The target was a DUF2218 domain-containing protein from an unclassified Schaalia.

Target sequence: MTITSTGTCATSRAARYSKQLVSHMSRRHGGEWDSEADRGYILFPTTRADLKCADDMMTITVEAEDEETATFLEDVIERHLVKFGAKDNLTMQWTRS

Starting antibody Fv, with heavy and light chains each numbered sequentially: VH: EVQLVESGGGLVQPGGSLRLSCAASEFSISSYYLSWVRQAPGKGLEWVSVIFRGGSTLYADSVKGRFTISRDSSKNTLYLQMNSLRAEDTAVYYCARDKYFGVAAYWGQGTLVTVSS VL: DIQMTQPPSPLFASVGDRVTITCRASQSTFGYLAWYQQKPGKAPKLLIYKADNLQSGVPSRFSGSGSETEFTLTISSLQPDDFATYYCQQNLFFTFTFGQGTKVEIK

Predicted complex (target, then binder):
């Protein structure tokens, strides 16, 4: 019933980009970034993405009700990240569980 | 040969209720995202609602709280229950099978709802 | 939230013309943009999804292009069947906003 996808991106600016992602993508349906904990979330109508940063690594976990929704969220998140971090040539690796 | 056939449109007074049906053939409605899209006479398109494969629903702000999208897999039929109707709800209502949520690939021919006193 | 603007209608053209219809978004859609064709009394028909992907069964004279906020639908050589109204639609973040439409009429 639920698809879980975990994306990772290695960068020395993980917390910076994570905060920027949450700030931008939370405008429609909500979300928060906690700079002291280096974690946060972004709300979508039927699910959420959870973000955390440690050791120069950004980890984003998406739960979706089906594969099409999971693929959509992966793509949307990655497009934003790539745009924000264009100078750092960021890449995401996604693993479905 | 995907087919979607809407029915249940008609004339109704403001404050009234109406239920639209959309009979689907050649596919299972539980396997796809399904939308209602409306078009007021002489006007553009307005998305109304979508039901996800898992049953989650979304609504346009203009209809939230008044309209309910639902489906019955045993009848392969999508529904739109419309309550507290207003003159601005007058439109042709299309049901659609989406390619992506809210991006309609296969459309019915529509059913006219007129809200007038 | 994301407002979609199409230029004033109608757009006049002749058979054989190259026709370009534009659509502007108030914020980046990140390529989540679709185009539809509609003729009077008929349901809309999906032409393009994700900015530049042609829907199955749509003639190759139709193409889409665009970046973050500005998108175009191009008809490379207008045919008699192409006189219709064209709508753009964004579908980012589960909000599905249509432009007001651009009617292509015979010159």
């Amino acid at each position: 019933m639920t698809i879980t996808s975990t994306g990772t991106c290695a960068t020395s600016r993980a917390a910076r980009y994570s905060k920027q992602l949450v700030s931008h993508m939370s405008r429609r349906h909500g979300g928060e970034w906690d700079s002291e904990a280096d974690r946060g979330y972004i709300l979508f109508p039927t699910t959420r993405a959870d973000l955390k940063c440690a050791d120069d690594m950004m980890t984003i976990t998406v739960e979706a009700e089906d594969e099409e929704t999971a693929t959509f969220l992966e793509d949307v998140i990655e497009r934003h990240l790539v745009k924000f971090g264009a100078k750092d040539n960021l890449t995401m690796q996604w693993t479905r569980s | 040969e995907v087919q979607l056939v809407e029915s249940g449109g008609g004339l109704v007074q403001p404050g009234g209720s109406l239920r639209l049906s959309c009979a689907a053939s050649e596919f299972s409605i539980s396997s796809y995202y399904l939308s209602w899209v409306r078009q007021a006479p002489g006007k553009g398109l307005e998305w109304v609602s979508v039901i996800f494969r898992g049953g989650s629903t979304l609504y346009a702000d203009s209809v939230k709280g008044r309209f309910t999208i639902s489906r019955d897999s045993s009848k392969n039929t999508l529904y739109l229950q419309m309550n507290s109707l207003r003159a601005e709800d007058t439109a042709v209502y299309y049901c659609a099978r989406d390619k992506y949520f809210g991006v309609a690939a296969y459309w019915g021919q529509g059913t006219l709802v007129t809200v007038s006193s | 939230d994301i407002q979609m603007t199409q230029p004033p209608s109608p757009l006049f053209a002749s058979v054989g013309d190259r026709v370009t219809i534009t659509c502007r978004a108030s914020q980046s859609t990140f390529g989540y943009l679709a185009w539809y064709q509609q003729k009077p009394g008929k349901a809309p028909k999906l032409l393009i999804y994700k900015a530049d992907n042609l829907q199955s069964g749509v003639p190759s004279r139709f193409s889409g292009s665009g970046s973050e906020t500005e998108f175009t639908l191009t008809i490379s050589s207008l045919q008699p069947d192409d006189f219709a109204t064209y709508y753009c639609q964004q579908n980012l973040f589960f909000t599905f906003t249509f432009g007001q439409g651009t009617k292509v009429e015979i010159k």

All structures and outcomes here come from computation, and no affinity was measured.

## Candidate 1

Heavy F101P with light F93G was predicted to impair binding severely. In the starting design, heavy F101 in CDR-H3 lay against target helix residues T69 and F72. Light F93 in CDR-L3 packed against target M25, R28, F44, V76 and H80, with a backbone hydrogen bond to H29. The mutant had no reliable pose, plausibly because both rings were gone.

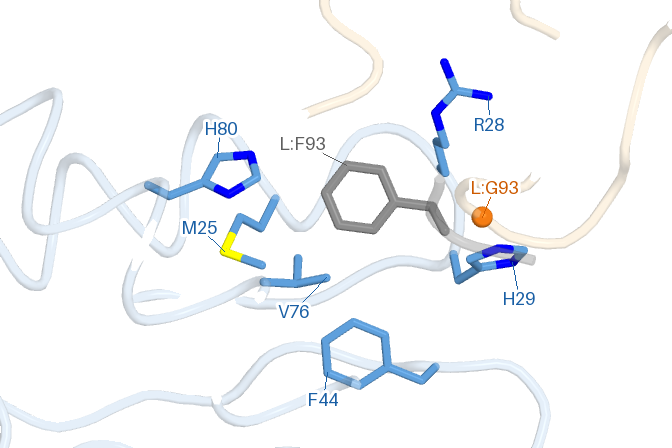
Light F93G overlaid on the earlier pose near target M25, R28, F44 and H80, with the old side chain gray, the new orange and the target blue. The close-ups each come from a single predicted structure, whose polar contacts are dashed; only those that persist from model to model count as bonds in the text.

## Candidate 2

The calculation strongly disfavored heavy F101Y with light N91I. Tyrosine added a hydroxyl to the ring lying on target T69 and F72, while isoleucine replaced a polar CDR-L3 residue that only grazed F72. Either might have crowded this patch, but no dependable complex emerged to show it.

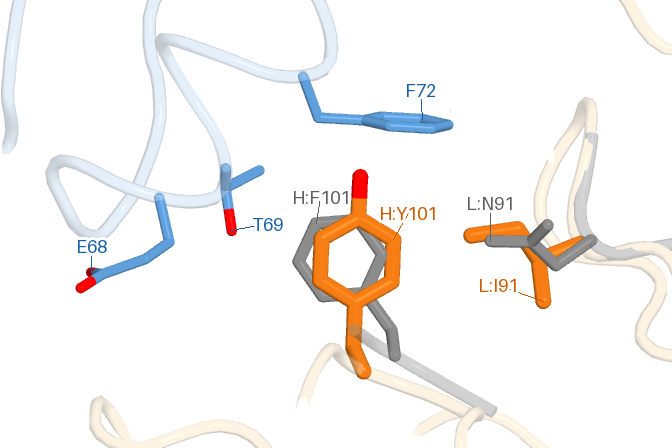
Heavy F101Y and light N91I with target E68, T69 and F72.

## Candidate 3

Heavy R53K with light G31D was strongly favored, and this became the working design. In CDR-H2, the arginine had formed salt bridges to target D66 and E68; lysine kept the one to E68. In CDR-L1, glycine had hardly reached target R79, whereas aspartate formed a salt bridge with it.

Light F30 lost its backbone hydrogen bond to target R79, and light F93 its packing on target F44. The new charge pair was a plausible source of the gain, though neither mutation was tested alone.

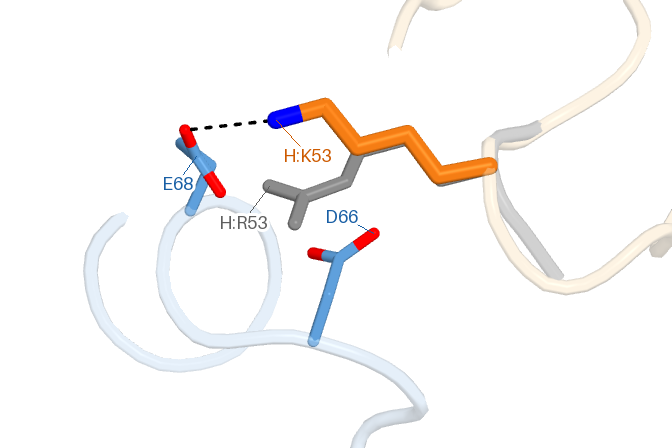
Heavy R53K with target D66 and E68.

## Candidate 4

Combining heavy Y33R/F101V with light L92R was predicted to impair binding greatly. Heavy Y33 in CDR-H1 had hydrogen-bonded to target D66 and T69 and packed on E68, and light L92 had rested on target V76. No convincing pose was found. Arginine might have suited the acidic residues, but a charge beside V76 and less cover for F72 were probably costly.

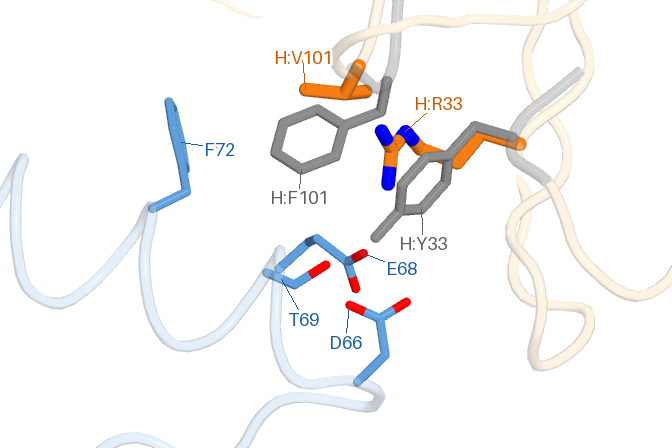
Heavy Y33R/F101V overlaid on the earlier pose near target D66, E68, T69 and F72.

## Candidate 5

Heavy K53I/F101I with light F93S was heavily disfavored. Isoleucine could not keep the lysine's salt bridge to target E68, and the other mutations removed the rings on target F72 and H80. The complex could not be modelled with confidence, so the losses could not be ranked.

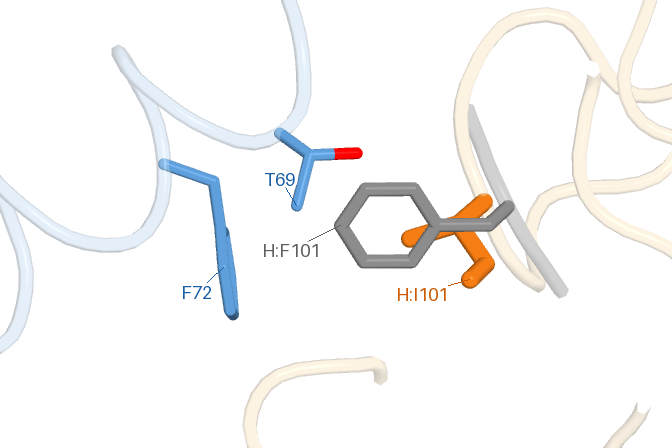
Heavy F101I overlaid on the earlier pose near target T69 and F72.

## Candidate 6

A large loss of binding was predicted for light Y32G/F93W/T95M. Light Y32 in CDR-L1 had packed on target F72 and V76 and hydrogen-bonded to D75, and glycine had no side chain for either job. Larger residues also replaced light F93 by target H80 and light T95 by target R28. No trustworthy pose remained.

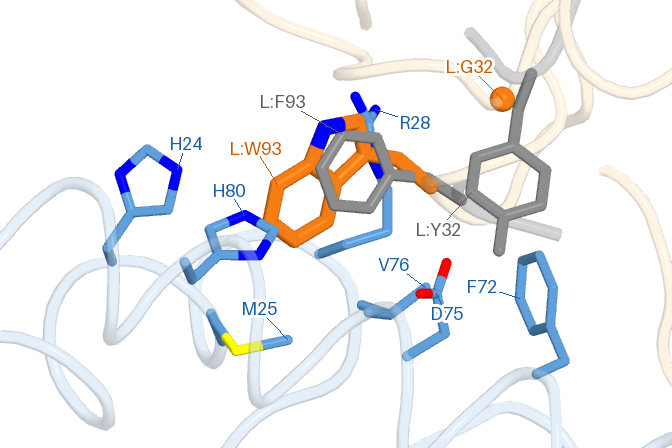
Light Y32G/F93W with target R28, F72, D75, V76 and H80.

## Candidate 7

Light N53I/F93P was disfavored by the calculation. Light position 53, in CDR-L2, made no lasting target contact as either residue. Proline at 93 packed on target F72 and V76, giving up H80 and the backbone hydrogen bond to H29.

Light L92 and F94 lost their contacts with target V76 and F72, respectively, and light D1 its salt bridge to target R28. Proline's constrained backbone had probably rearranged CDR-L3.

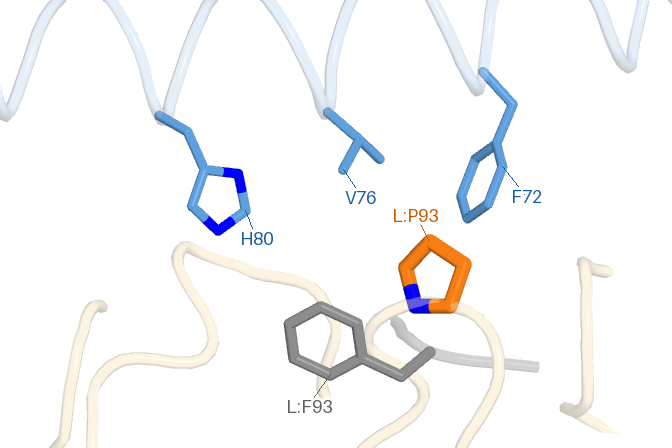
Light F93P with target F72, V76 and H80.

## Candidate 8

The pair heavy G55A and light F94I was predicted to impair binding. Heavy position 55 only brushed target E65 before and after. Light F94, however, had spanned target F44, P45, F72 and L73, and isoleucine reached only P45.

Light L92 picked up target F72 and heavy Y33 packed on target D66, but contacts with target T69, H80 and R28 slipped elsewhere. A branched side chain seemed too short for this hydrophobic patch.

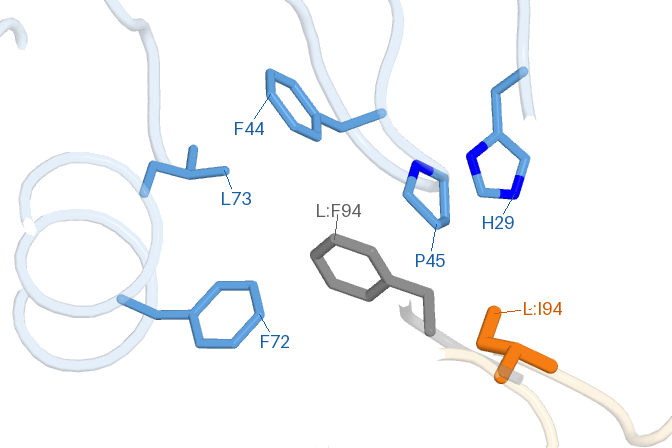
Light F94I with target F44, P45, F72 and L73.

## Candidate 9

For heavy F52H with light F30D, the calculation was strongly unfavorable. Heavy F52 in CDR-H2 had packed on target T46 and E65, and light F30 in CDR-L1 on target R79 and H80. Both replacements were smaller and more polar, and no reliable pose resulted. The basic surface near light 30 may have needed packing more than an opposite charge.

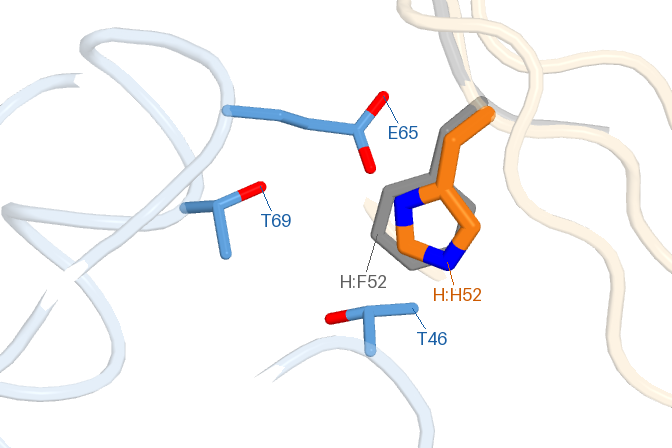
Heavy F52H overlaid on the earlier pose near target T46, E65 and T69.

## Candidate 10

Light D31G/Y32F was predicted to impair binding. The return to glycine removed the salt bridge to target R79, while light F30 regained its backbone hydrogen bond there. Phenylalanine at 32 packed on target F72, D75, V76 and R79 but lacked the hydroxyl that had bonded to D75. Light K50 gained a salt bridge to target D75, apparently without making up for the lost polar contacts.

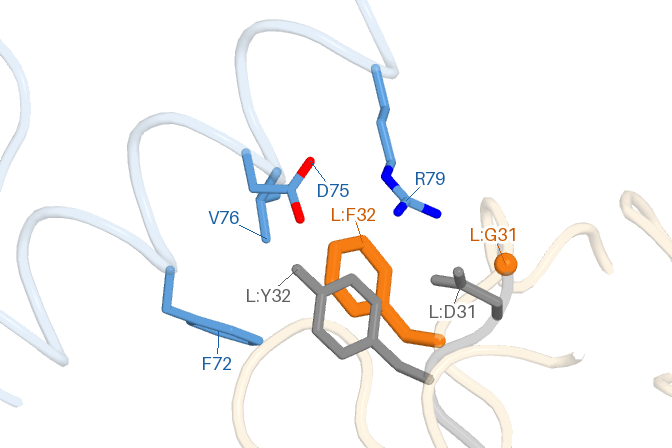
Light D31G/Y32F with target F72, D75, V76 and R79.

## Candidate 11

Heavy S56L/F101Y with light F93Y was sharply disfavored. Leucine at heavy 56 in CDR-H2 kept the packing on target T46 but lost serine's hydrogen bond to E65. Heavy Y101 held target F72 and let go of T69. Light Y93 packed on target R28 and H80 and hydrogen-bonded to H80, but lost the backbone bond to H29. The added hydroxyls may have shifted the rings from their preferred seats.

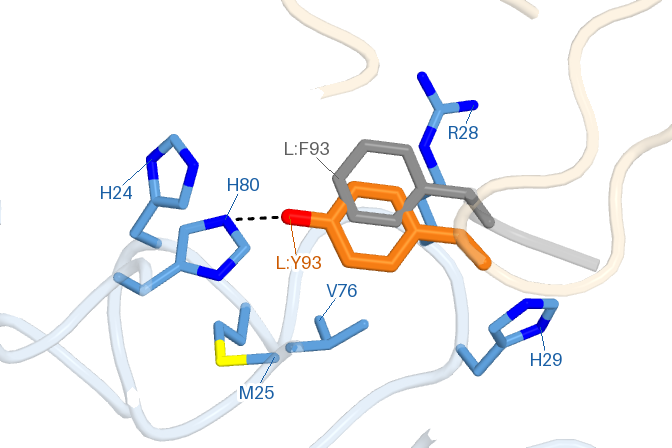
Light F93Y with target R28, H29 and H80.

## Candidate 12

Binding was predicted to suffer with light S28G/Y32F/F93W. Glycine gave up a marginal contact with target K83. Light F32 stayed on target F72 and V76, again without the hydrogen bond to D75. Light W93 packed on target R28 and H80 but lost the backbone bond to H29.

Heavy L58 gained target T46 while heavy F101 lost T69. Keeping aromatic rings did not appear sufficient when the accompanying hydrogen bonds disappeared.

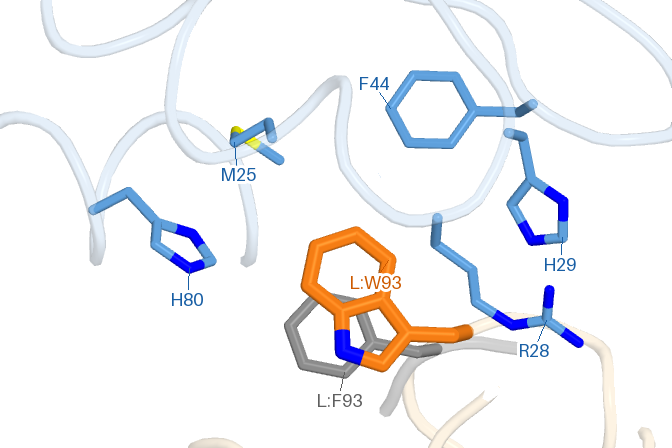
Light F93W with target R28, H29 and H80.

## Candidate 13

Heavy S56R with light D31G/N53I was predicted to improve binding, and all three mutations passed into the working design. Arginine traded serine's contacts with target T46 and E65 for a hydrogen bond to the backbone of P45. Light I53 remained without a steady target contact.

Light G31 gave up the salt bridge to target R79, but light F30 recovered its backbone bond to that residue, and light Y32 added packing on R79 and a hydrogen bond to the target V76 backbone. Light L92 lost its packing on target V76.

Unlike candidate 10, this one kept the light Y32 hydroxyl, which may have mattered. No mutation could be credited alone, but the salt bridge from light 31 was evidently dispensable here.

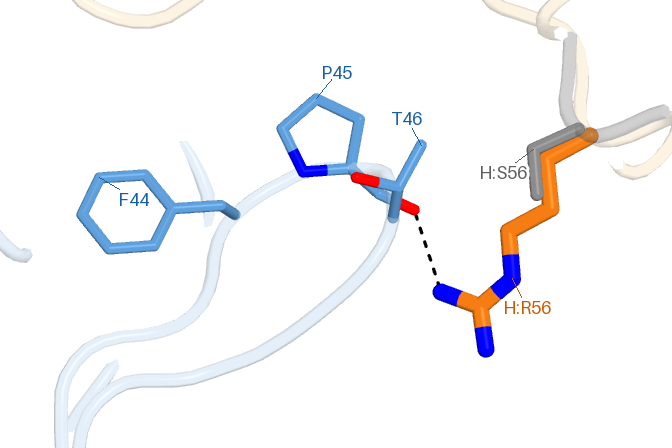
Heavy S56R near target F44, P45 and T46, with the old binder overlaid on the new pose.

## Candidate 14

The calculation strongly disfavored heavy F101I with light F30Y/Y32I. Heavy F101 had covered target E68, T69 and F72, whereas isoleucine made no steady contact. Light I32 kept the packing on target F72, V76 and R79 but lost the hydrogen bonds to D75 and V76. Light Y30 preserved most of the old contacts and hydrogen-bonded to target H24.

CDR-H2 gained contacts with target T46, E65 and D66, while heavy Y33 lost a hydrogen bond to E65. The losses along the helix carrying target F72 seemed the likeliest cause.

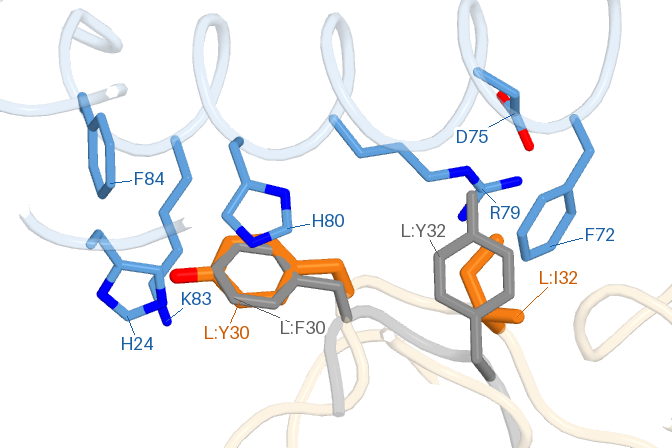
Light F30Y/Y32I with target H24, F72, D75, R79 and H80.

## Candidate 15

Heavy G54I/F101I with light T95I was predicted to impair binding markedly. Heavy I54 packed on target T46, where glycine had only skimmed E65, and light I95 packed on target R28 as threonine had. Heavy I101 reached target F72 but not E68 or T69. That reduced coverage was the clearest loss, although replacing a glycine could also have strained CDR-H2.

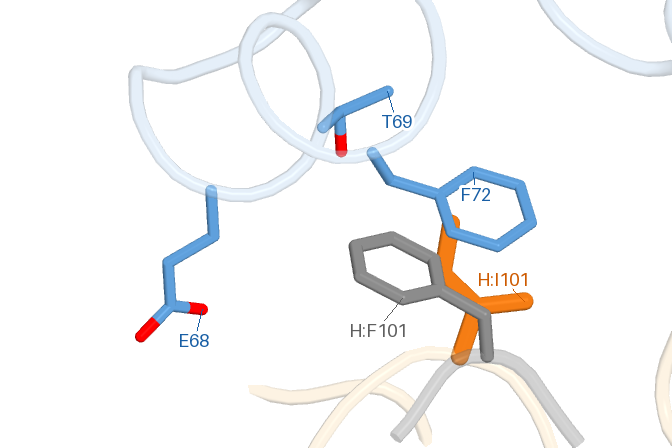
Heavy F101I with target E68, T69 and F72.

## Candidate 16

Heavy Y33V/F52L with light L92M was strongly disfavored. Valine could not supply tyrosine's hydrogen bond to target E65, and leucine replaced the ring lying on target P45 and T46. Light L92 had been only loosely near target V76 and H80. The heavy-chain mutations were the more likely problem, though there was no credible pose to inspect.

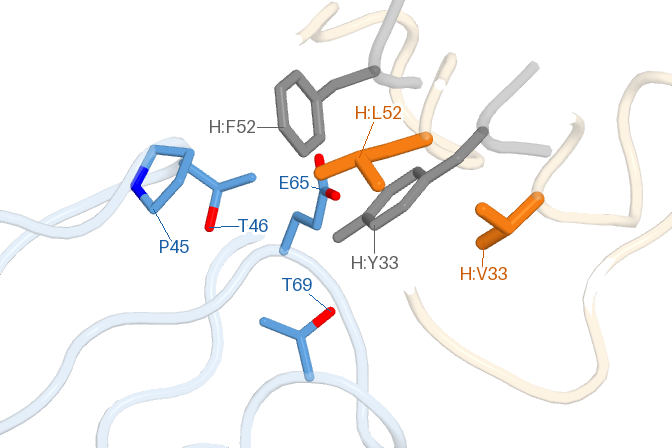
Heavy Y33V/F52L with target P45, T46, E65 and T69.

## Candidate 17

Predicted binding was greatly impaired by heavy F101P with light Y32F/F94P. All three original residues had packed on target F72. The prolines removed rings from that cluster and probably distorted both CDR3 loops, while light F32 lacked the hydroxyl for hydrogen bonding. The model could not place this binder reliably.

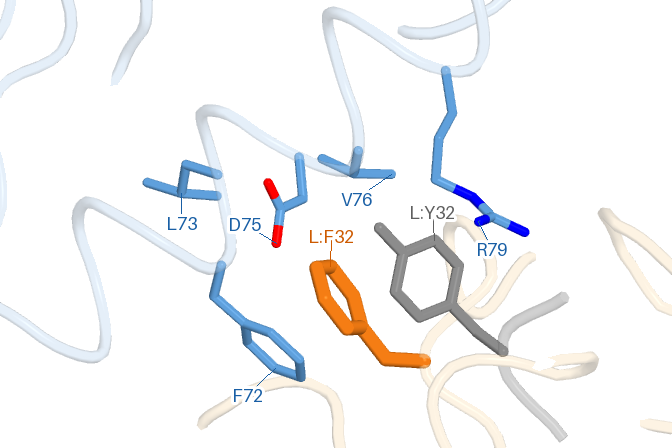
Light Y32F with target F72, D75, V76 and R79.

## Candidate 18

Heavy Y33F/F101P with light F30D was heavily disfavored by the calculation. The mutations removed the hydroxyl bonded to target E65, the ring over target E68, T69 and F72, and the ring against target H24, R79, H80 and K83. As with the earlier light F30D combination, no well-defined complex formed.

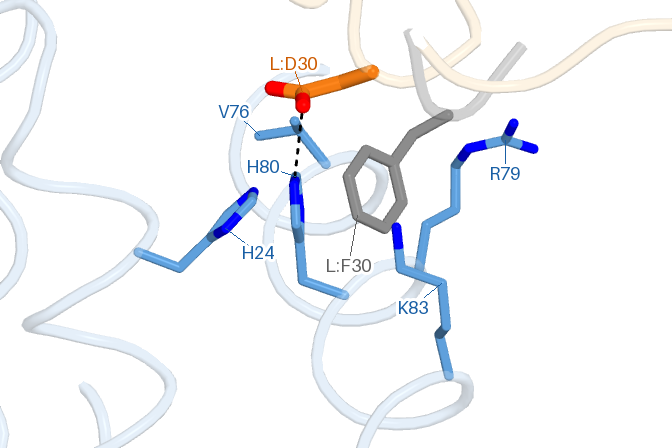
Light F30D with target H24, R79, H80 and K83.

## What the predictions favor

Candidate 13 was the best design, with a confidently modelled interface and a large predicted improvement over the start. It carried heavy R53K/S56R and light N53I, with light 31 back at glycine.

Final design: VH: EVQLVESGGGLVQPGGSLRLSCAASEFSISSYYLSWVRQAPGKGLEWVSVIFKGGRTLYADSVKGRFTISRDSSKNTLYLQMNSLRAEDTAVYYCARDKYFGVAAYWGQGTLVTVSS VL: DIQMTQPPSPLFASVGDRVTITCRASQSTFGYLAWYQQKPGKAPKLLIYKADILQSGVPSRFSGSGSETEFTLTISSLQPDDFATYYCQQNLFFTFTFGQGTKVEIK

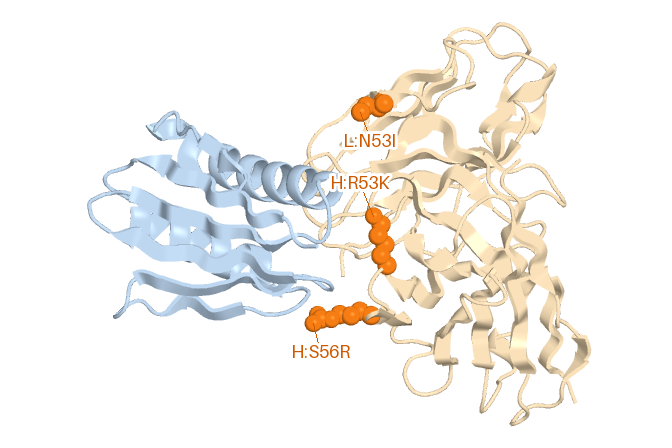
The final complex, with the target pale blue, the binder pale orange and side chains that differ from the start as orange spheres.

The predictions favored aromatic packing across the target's helices and adjoining hydrophobic patch. Heavy F101 covered target T69 and F72, light F94 bridged F44, P45 and F72, and light F93 sat among M25, R28, F44, V76 and H80 with its backbone bonded to H29. Light F30 lay on target R79, H80 and K83, and heavy F52 on P45 and T46. Tyrosine suited light 32 and heavy 33, which hydrogen-bonded to target D75 and E65, respectively.

Around this core, the favored design paired heavy K53 with target D66, light K50 with target D75 and light E68 with target K83, while heavy R56 reached the target P45 backbone. Light 31 did not need a charge, and light I53 had no evident interface role.

The predictions argued against shrinking the core rings, putting proline in the CDR3 loops, placing aspartate at light 30 or removing the light Y32 hydroxyl. Even aromatic replacements at heavy 101 and light 93 appeared only in disfavored candidates. Because mutations always came in groups, these preferences were inferred from recurring patterns and modelled contacts.